# Substitutions in a nanobody against a ParE-like toxin

Our target is a bacterial protein containing a ParE-like toxin domain, from a type II toxin-antitoxin system.

Target sequence: MVYELKALPKFLRQFGKFSPADQNRVREELRKIAADPSAGHVKKGPLAGIRVHKWKLKHQLYLIAYETDKKAKTIFIYALSTHEGFYKALQRYV

Starting nanobody, numbered sequentially along the chain: DVQLQESGGGLVQAGGSLRLSCAASGSLSDMLAVGWWRQAPGKEREFVARISLGGLTKLADSVKGRFTISIDSAENTLALQMNRLKPEDTAVYYCFAIDDEQYWGQGTQVTVSS

Folding the sequences together gives this model.
């Protein structure tokens, strides 16, 4: 069955900084996550279970951090960022 | 910016229980993950348990069924309930919180005697 996406406040603040056209692209990427939540890269250690979806927009690499609760059939959308600095900390953590 | 302080460690006999607590100066419920690591003498740090921003928990296989992790949002504290303790659980236990930065406590000693 279809997972419910639940965007958390951190993601919503970051999403709101995009233009309406770029927001439509972000919605397309969210639909990809909903269609295959297991495709994103899984983190290890204290971030175990959190996945990262990567895509490009206007030659810029973007990341969406999310986590699936299979029991509740919910995908929590945690964060959206352009810079590897924030997600580099997430990626370094093993 | 966030300060973490562990408490509740001590000496306990095997089969016993301890409850660790971690007080934070910043909101734990705003972190991507909060949880516990441990390090035994001469060994590498080992992940124990964490709660993510969405409220989902993960525990290491070695403690699953024996340990429980929880957040008290009103007191802004993180807890680790440790039951049926084994000598192998002997370690310094560290509280951690992760968002854009990583924050660590100073650790609390847990010693399980056989």
């Amino acid at each position: 069955m279809v997972y419910e996406l639940k965007a958390l406040p951190k993601f919503l603040r970051q999403f709101g900084k995009f233009s309406p056209a770029d927001q439509n692209r972000v919605r397309e990427e969210l639909r990809k996550i909903a269609a295959d939540p297991s495709a994103g890269h899984v983190k290890k250690g204290p971030l175990a279970g959190i996945r990262v979806h990567k895509w490009k927009l206007k030659h810029q690499l973007y990341l969406i951090a999310y986590e699936t609760d299979k029991k509740a059939k919910t995908i929590f959308i945690y964060a959206l960022s352009t810079h590897e600095g924030f997600y580099k900390a997430l990626q370094r953590y093993v | 910016d966030v300060q973490l302080q562990e408490s509740g460690g001590g000496l306990v006999q095997a089969g016993g229980s301890l409850r660790l607590s971690c007080a934070a100066s910043g909101s734990l419920s705003d972190m991507l993950a909060v949880g516990w690591w441990r390090q035994a003498p001469g060994k590498e740090r080992e992940f124990v348990a964490r709660i993510s921003l969405g409220g989902l928990t993960k525990l290491a296989d070695s403690v699953k069924g024996r340990f429980t992790i929880s957040i008290d949002s009103a007191e802004n504290t993180l807890a680790l309930q440790m039951n049926r303790l084994k000598p192998e659980d002997t370690a310094v236990y560290y509280c951690f919180a992760i968002d854009d930065e990583q924050y660590w406590g100073q650790g609390t000693q847990v010693t399980v005697s056989s």

Every structure and every effect on binding here is a computed estimate, and none has been tested experimentally.

## 1. Position 96

The sequence containing proline in place of Phe96 is predicted to bind more loosely than the starting design, our first incumbent. Phe96, in the binder's CDR3, rests against the target's Pro46. Proline meets the target's Tyr93 instead, while the binder's Gln102 and Trp104 lose touch with that tyrosine. Proline's constrained backbone may be disturbing the loop, and Phe96 stays.

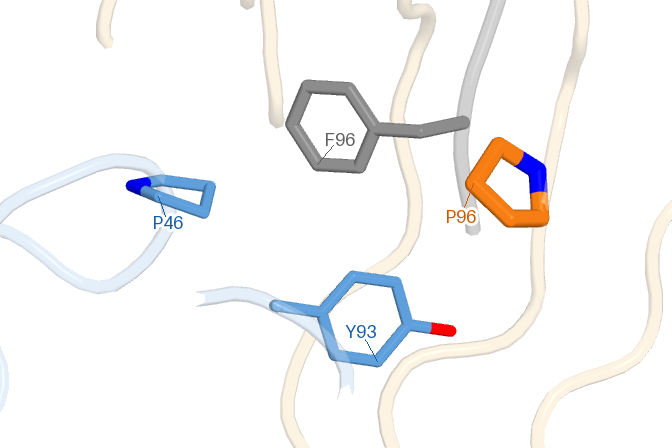
Proline (orange) in place of Phe96 (gray), with the target's Pro46 and Tyr93 (blue). The close-ups each come from a single predicted structure, whose polar contacts are dashed; the text counts only contacts that most of the models share.

## 2. Position 56

Next comes glutamine in place of Leu56, and predicted binding goes down. Both side chains reach from CDR2 to the target's Glu67, Asp69 and Phe76, but the binder's Gly54 loses its backbone hydrogen bond to the target's Tyr78. Despite the nearby acids, this patch may prefer a hydrocarbon beside its aromatic ring.

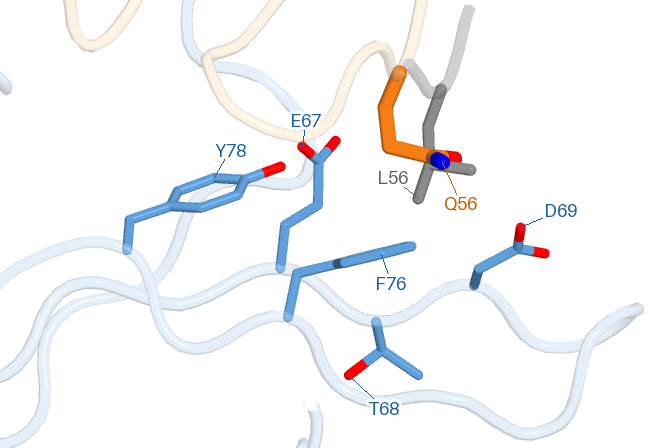
Glutamine in place of Leu56, beside the target's Glu67, Asp69 and Phe76.

## 3. Positions 32, 56 and 98

For phenylalanine in place of Leu32, with lysine in place of both Leu56 and Ile98, the computed outcome is strongly negative. No reliable binding geometry emerges. In the incumbent, Ile98 lies against the target's Pro46, Leu47 and Tyr93, where burying a charge could be costly, but we cannot separate the three substitutions.

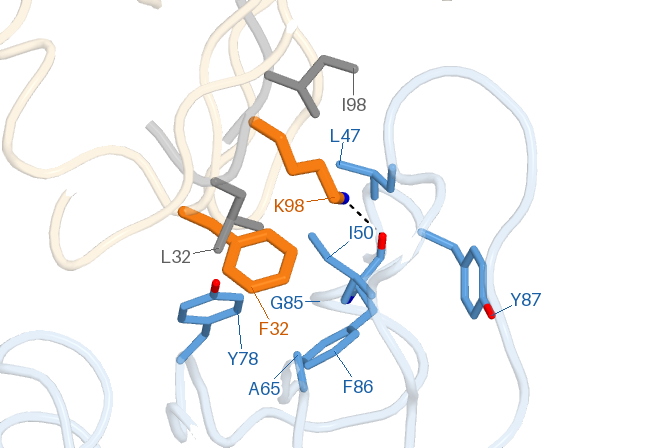
Phenylalanine in place of Leu32 and lysine in place of Ile98, near the target's Leu47, Tyr78 and Phe86.

## 4. Positions 54, 96 and 98

With glutamate in place of Gly54, tryptophan in place of Phe96 and leucine in place of Ile98, the nanobody is expected to bind far worse. Again, its placement is uncertain. Gly54 had brought the binder's backbone up to the target's Tyr78, and the other two residues had covered the target's Pro46. Crowding at either site is possible.

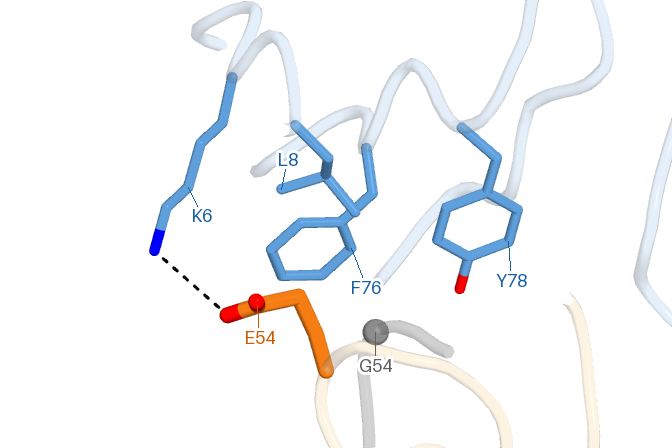
Glutamate in place of Gly54, near the target's Leu8, Phe76 and Tyr78.

## 5. Position 53

With valine in place of Leu53, the binder is predicted to underperform the incumbent. This CDR2 residue still touches the target's Leu8 and Tyr78, but its neighbor Gly54 loses the hydrogen bond to that tyrosine. Valine branches right beside the backbone, which might alter how the loop turns.

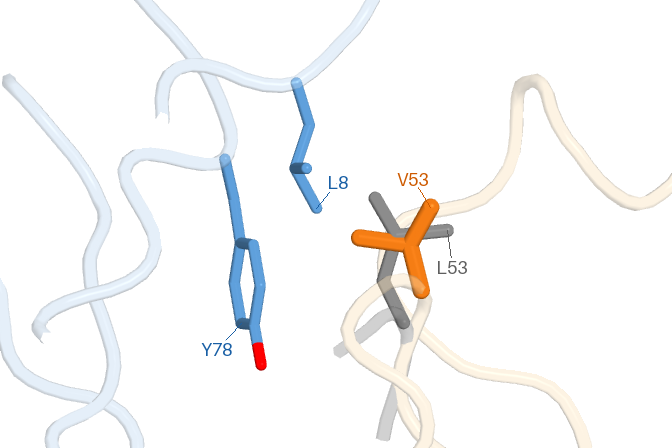
Valine in place of Leu53, with the target's Leu8 and Tyr78.

## 6. Position 53

The sequence containing proline in place of Leu53 is predicted to bind more tightly, and it becomes the incumbent. Proline keeps contact with the target's Tyr78, though not Leu8 in this model. Farther away, the binder's Gln102 gains a hydrogen bond to the target's Arg92, and the binder's Trp104 leaves the target's Tyr93. Since local contact does not grow, one reading is that proline steadies a useful turn in CDR2.

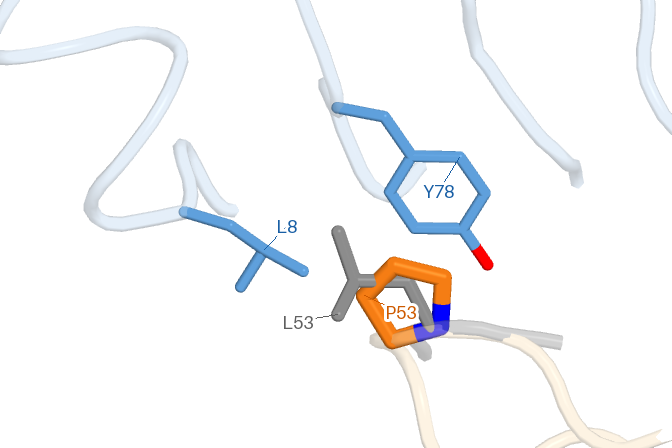
Proline in place of Leu53, with the target's Leu8 and Tyr78.

## 7. Position 52

Now methionine goes in place of Ser52, and predicted binding falls. Serine's hydroxyl hydrogen bonds to the target's Glu67 and Tyr78; methionine gives up those bonds and lies against Ile50 and Tyr78. The binder's Leu32 and Gly54 also lose their hold on that tyrosine. CDR3 gains polar contacts, including a salt bridge from Asp100 to the target's Lys10, but apparently these do not compensate.

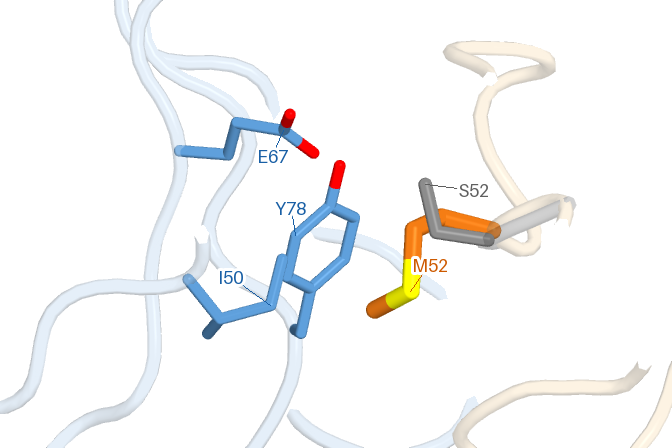
Methionine in place of Ser52, beside the target's Ile50, Glu67 and Tyr78.

## 8. Positions 50, 54 and 56

For leucine in place of Arg50, aspartate in place of Gly54 and tyrosine in place of Leu56, the computed effect is a large loss, with no dependable model of the complex. Arg50 had hydrogen bonded to the target's backbone at Pro46 and Ala48 and paired with its Glu67. Leucine's side chain can do neither, although the other substitutions may share responsibility.

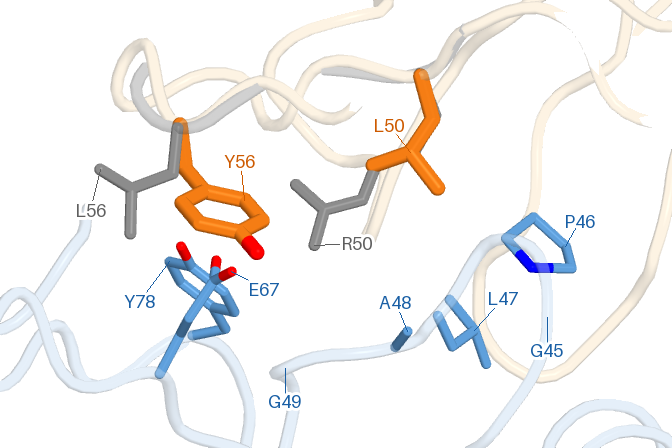
Tyrosine in place of Leu56 and leucine in place of Arg50, laid onto the earlier design's pose near the target's Pro46, Ala48 and Glu67.

## 9. Positions 32, 96 and 102

With phenylalanine in place of Leu32, glutamine in place of Phe96 and methionine in place of Gln102, binding is expected to be much weaker. On the target, Phe32 reaches Ala65 but leaves Phe86. The binder's Gln96 trades contact with the target's Pro46 for a hydrogen bond to Tyr93, while position 102 forfeits its bonds to the target's Arg92 and Tyr93. CDR2 also loses hydrogen bonds to the target's Tyr78, so the cost may be widely spread.

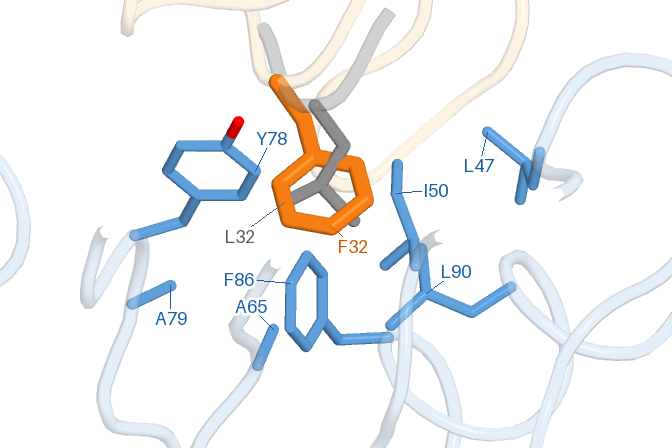
Phenylalanine in place of Leu32, among the target's Leu47, Ala65, Tyr78 and Phe86.

## 10. Positions 50, 56 and 98

With tryptophan in place of Arg50 and phenylalanine in place of both Leu56 and Ile98, the binder is predicted to fall far behind the incumbent. It cannot be positioned with confidence. The salt bridge to the target's Glu67 becomes impossible, and the bulky rings may be hard to accommodate together.

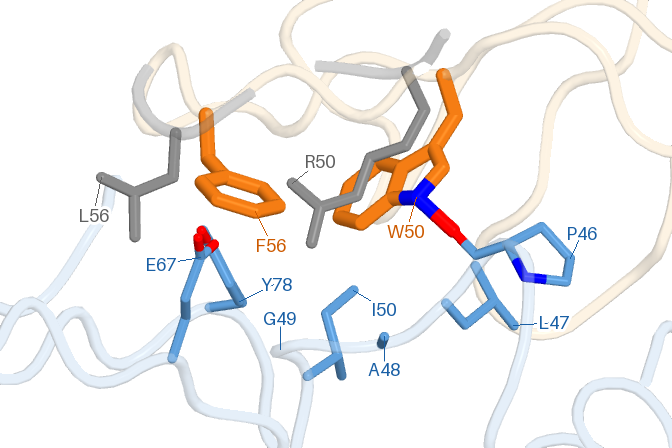
Tryptophan in place of Arg50 and phenylalanine in place of Leu56, near the target's Pro46, Glu67 and Tyr78.

## 11. Position 32

The sequence containing just phenylalanine in place of Leu32 is predicted to bind more loosely. From CDR1, leucine nestles among the target's Leu47, Ile50, Tyr78, Phe86 and Leu90; phenylalanine retains only Phe86. With the incumbent's other side chains around it, the larger ring seems unable to settle into this hydrophobic patch.

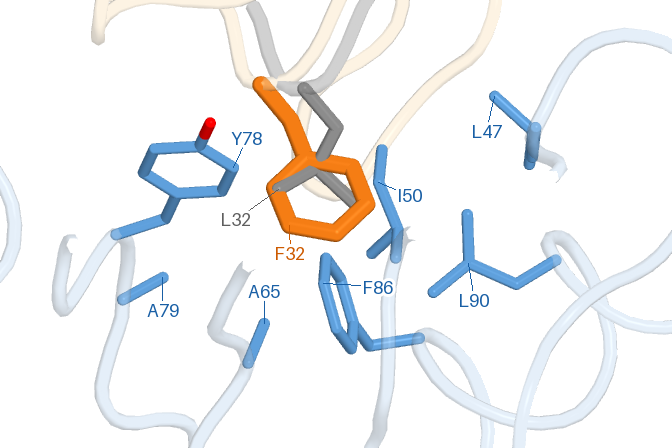
Phenylalanine in place of Leu32, with the target's Leu47, Ile50, Tyr78, Phe86 and Leu90.

## 12. Positions 32, 52 and 98

Take phenylalanine in place of Leu32, methionine in place of Ser52 and leucine in place of Ile98: predicted binding rises sharply, and all three carry forward. The binder's Phe32 now contacts the target's Lys10, Leu47, Ala65, Tyr78, Ala79 and Phe86. The methionine covers the target's Ile50 and Tyr78, and the new leucine shifts to its Ala89. The target's Arg13 engages the binder's Asp30 backbone and Asp99 side chain. Meanwhile, the binder's Arg50 loses its salt bridge and Gly54 its hydrogen bond.

Notice that Phe32 and Met52 were each unfavorable alone. Together with Leu98, they appear to permit a different seating on the target, one that can afford those polar losses.

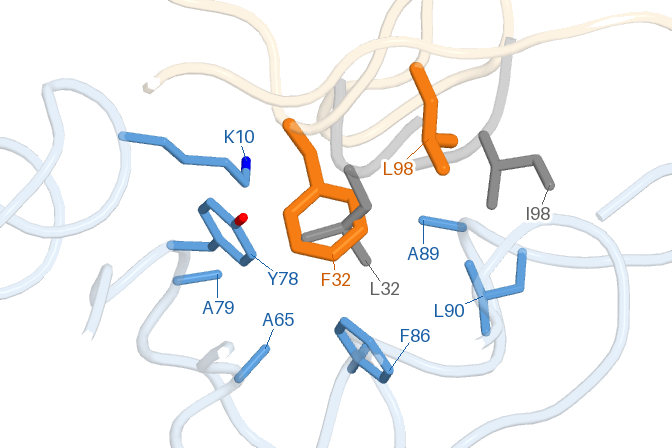
Phenylalanine in place of Leu32 and leucine in place of Ile98, with the target's Lys10, Tyr78, Phe86 and Ala89.

## 13. Positions 32, 53 and 100

For tryptophan in place of Phe32, isoleucine in place of Pro53 and asparagine in place of Asp100, the computed outcome is strongly negative. Tryptophan misses the target's Leu47, Ala65 and Tyr78, and isoleucine also leaves Tyr78. Neutral asparagine cannot keep the salt bridge to the target's Lys10, and the links to its Arg13 disappear. Both poorer packing and lost charge pairing probably contribute.

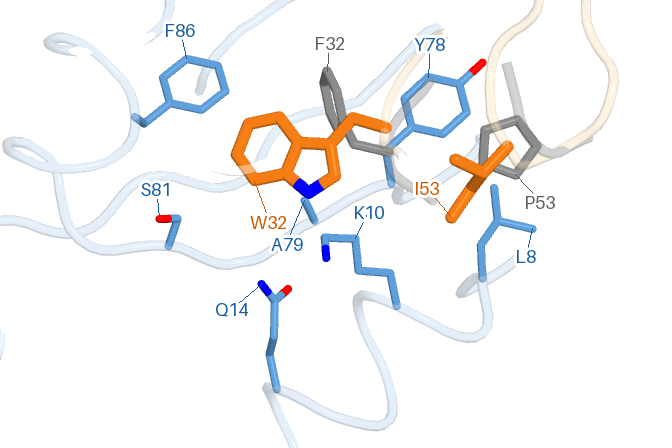
Tryptophan in place of Phe32 and isoleucine in place of Pro53, near the target's Leu8, Lys10, Tyr78 and Phe86.

## 14. Positions 32, 52 and 53

With leucine in place of Phe32, serine in place of Met52 and alanine in place of Pro53, the nanobody is expected to bind far worse. CDR2 recovers its old polar contacts with the target's Glu67 and Tyr78. However, leucine reaches only the target's Tyr78 and Phe86, and the links to its Arg13 vanish. The restored bonds seem worth less than the arrangement they displace.

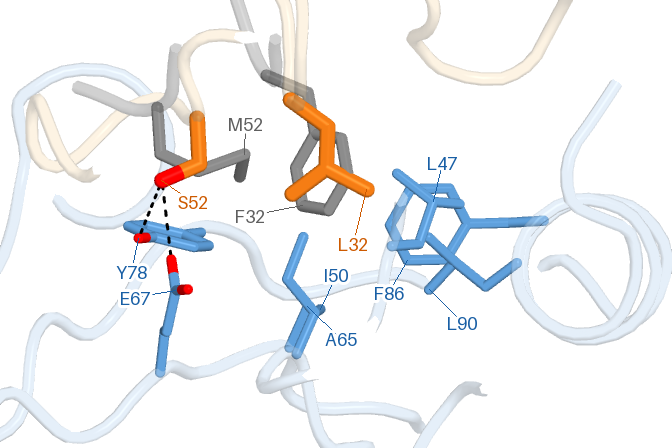
Leucine in place of Phe32 and serine in place of Met52, with the target's Ile50, Glu67, Tyr78 and Phe86.

## 15. Positions 54, 98 and 102

With alanine in place of Gly54, phenylalanine in place of Leu98 and arginine in place of Gln102, the binder is predicted to trail the incumbent badly. Each finds target partners: alanine meets Phe76, phenylalanine Ala89 and Leu90, and arginine Arg92 and Tyr93. Yet Gln102's hydrogen bonds to the target's backbone go, as do the links to its Arg13. Perhaps the bulkier CDR3 shifts the binder.

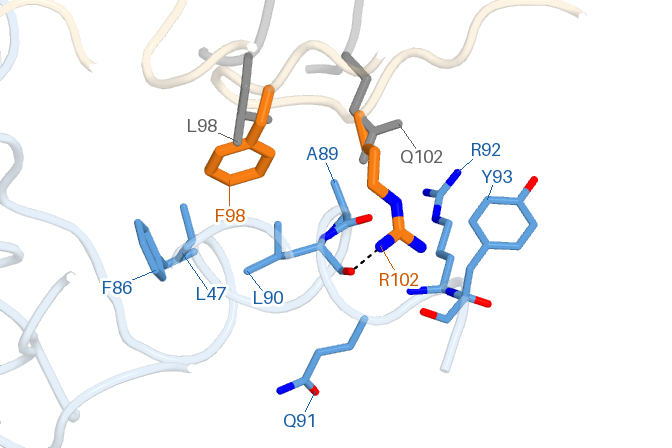
Arginine in place of Gln102 and phenylalanine in place of Leu98, beside the target's Ala89, Leu90, Arg92 and Tyr93.

## 16. Positions 30, 56 and 58

Take serine in place of Asp30, tyrosine in place of Leu56 and arginine in place of Lys58: predicted binding drops steeply. Previously, these positions contacted the target at Arg13, the patch around Phe76, and Ala48, respectively. The new complex is too uncertain for its contacts to explain the loss.

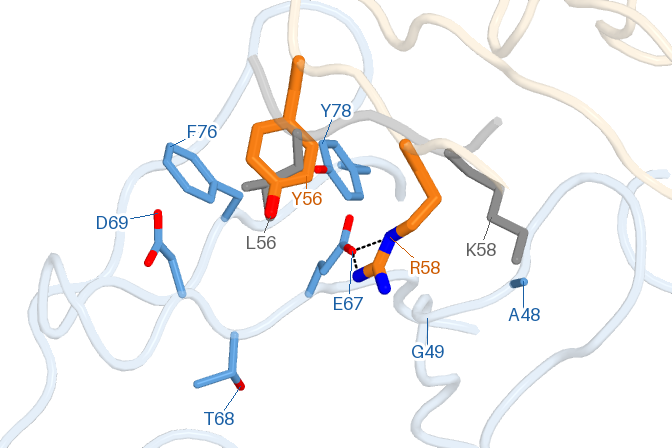
Tyrosine in place of Leu56 and arginine in place of Lys58, near the target's Ala48, Glu67, Asp69 and Phe76.

## 17. Positions 29, 30 and 54

For valine in place of Ser29, serine in place of Asp30 and alanine in place of Gly54, the computed outcome is positive, giving us a new incumbent. Position 29 still only grazes the target's Pro9. Serine surrenders the salt bridge to the target's Arg13 but keeps the backbone hydrogen bond. Alanine settles against the target's Phe76 and Tyr78, and the binder's Leu98 adds contact with the target's Leu90. Closer packing could explain the gain, though no substitution is isolated.

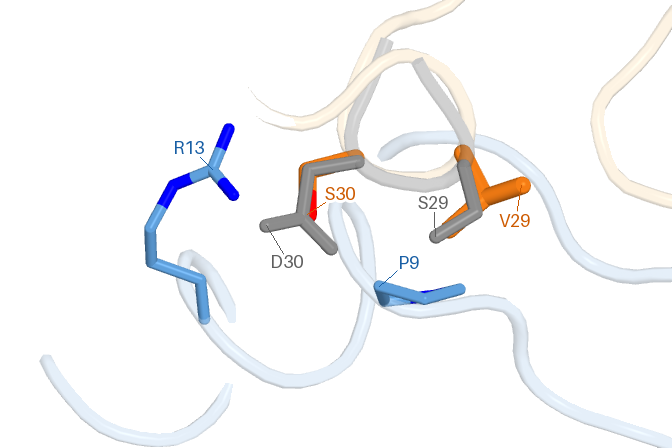
Serine in place of Asp30 and valine in place of Ser29, with the target's Pro9 and Arg13.

## 18. Position 32

With tryptophan in place of Phe32, binding is expected to be far weaker. The larger ring picks up the target's Ser81 but loses Leu47 and Tyr78. Hydrogen bonds from the binder's Ser30 and Arg50 to the target's Arg13 and Pro46 break, although Arg50 regains its salt bridge. This single change suggests that tryptophan is too large to sit where phenylalanine does.

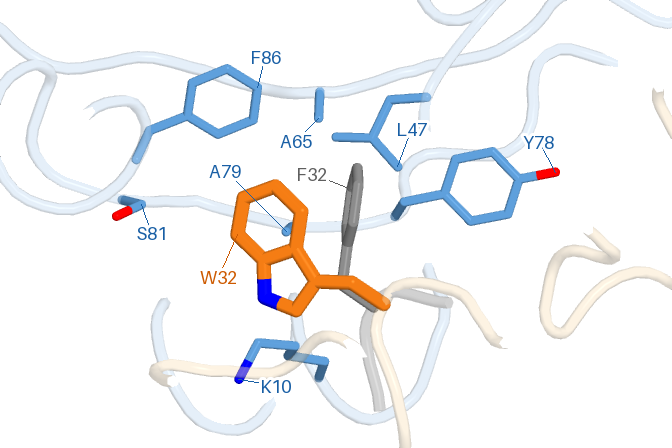
Tryptophan in place of Phe32, among the target's Lys10, Leu47, Tyr78, Ser81 and Phe86.

## 19. Positions 32, 52 and 100

With tryptophan in place of Phe32, valine in place of Met52 and methionine in place of Asp100, the binder is predicted to perform far below the incumbent. There is no trustworthy geometry to inspect. Tryptophan was already costly alone; valine also shortens the reach toward the target's Ile50, and methionine removes a charge partner for its Lys10.

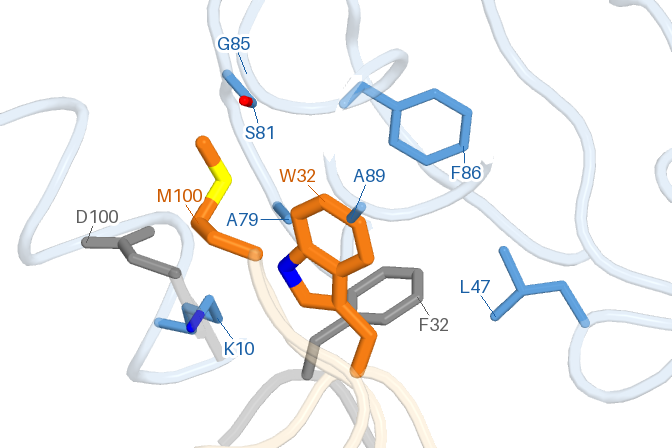
Tryptophan in place of Phe32 and methionine in place of Asp100, near the target's Lys10, Phe86 and Ala89.

## The resulting design

The best design overall is variant 17, predicted to bind far better than the starting nanobody. It carries Val29, Ser30, Phe32, Met52, Pro53, Ala54 and Leu98, and its interface is modeled with confidence.

Final sequence: DVQLQESGGGLVQAGGSLRLSCAASGSLVSMFAVGWWRQAPGKEREFVARIMPAGLTKLADSVKGRFTISIDSAENTLALQMNRLKPEDTAVYYCFALDDEQYWGQGTQVTVSS

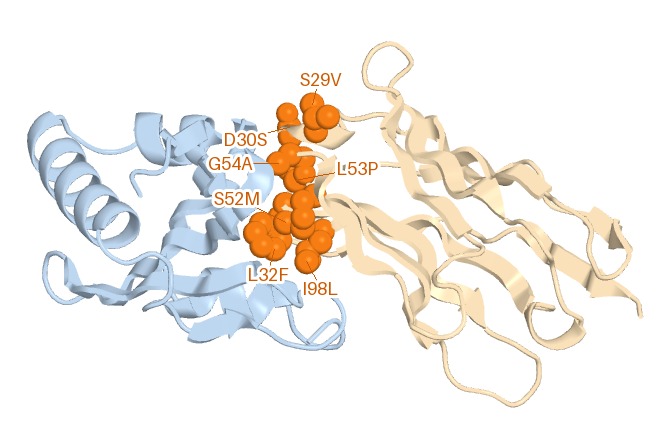
The final complex, with the target pale blue, the binder pale orange and side chains that differ from the start as orange spheres.

So what does this target want? The predictions favor a closely fitted hydrophobic surface around its Tyr78. On the binder, that means phenylalanine at 32 together with methionine at 52 and leucine at 98, the last facing the target's Ala89, Leu90 and Tyr93. Proline at 53, a small residue at 54 and leucine at 56 extend the cover toward the target's Leu8 and Phe76. The binder's aromatic Trp37, Phe47 and Phe96 cover the region of the target's Pro46 and Tyr93.

Around that core, the favored design keeps Arg50 and Gln102 to hydrogen bond with the target's backbone, and acids at 99 and 100 for the target's Lys10 and Arg13. The backbone at binder position 30 also holds that arginine.

The predictions argue against tryptophan at 32, valine at 53, glutamine at 56 and proline at 96, each unfavorable alone. Replacing Arg50 or putting an aromatic residue at 56 also looks risky, though those changes appear only in combinations. Above all, the predictions favor treating positions 32, 52 and 98 as a set, and avoiding either Phe32 or Met52 on its own.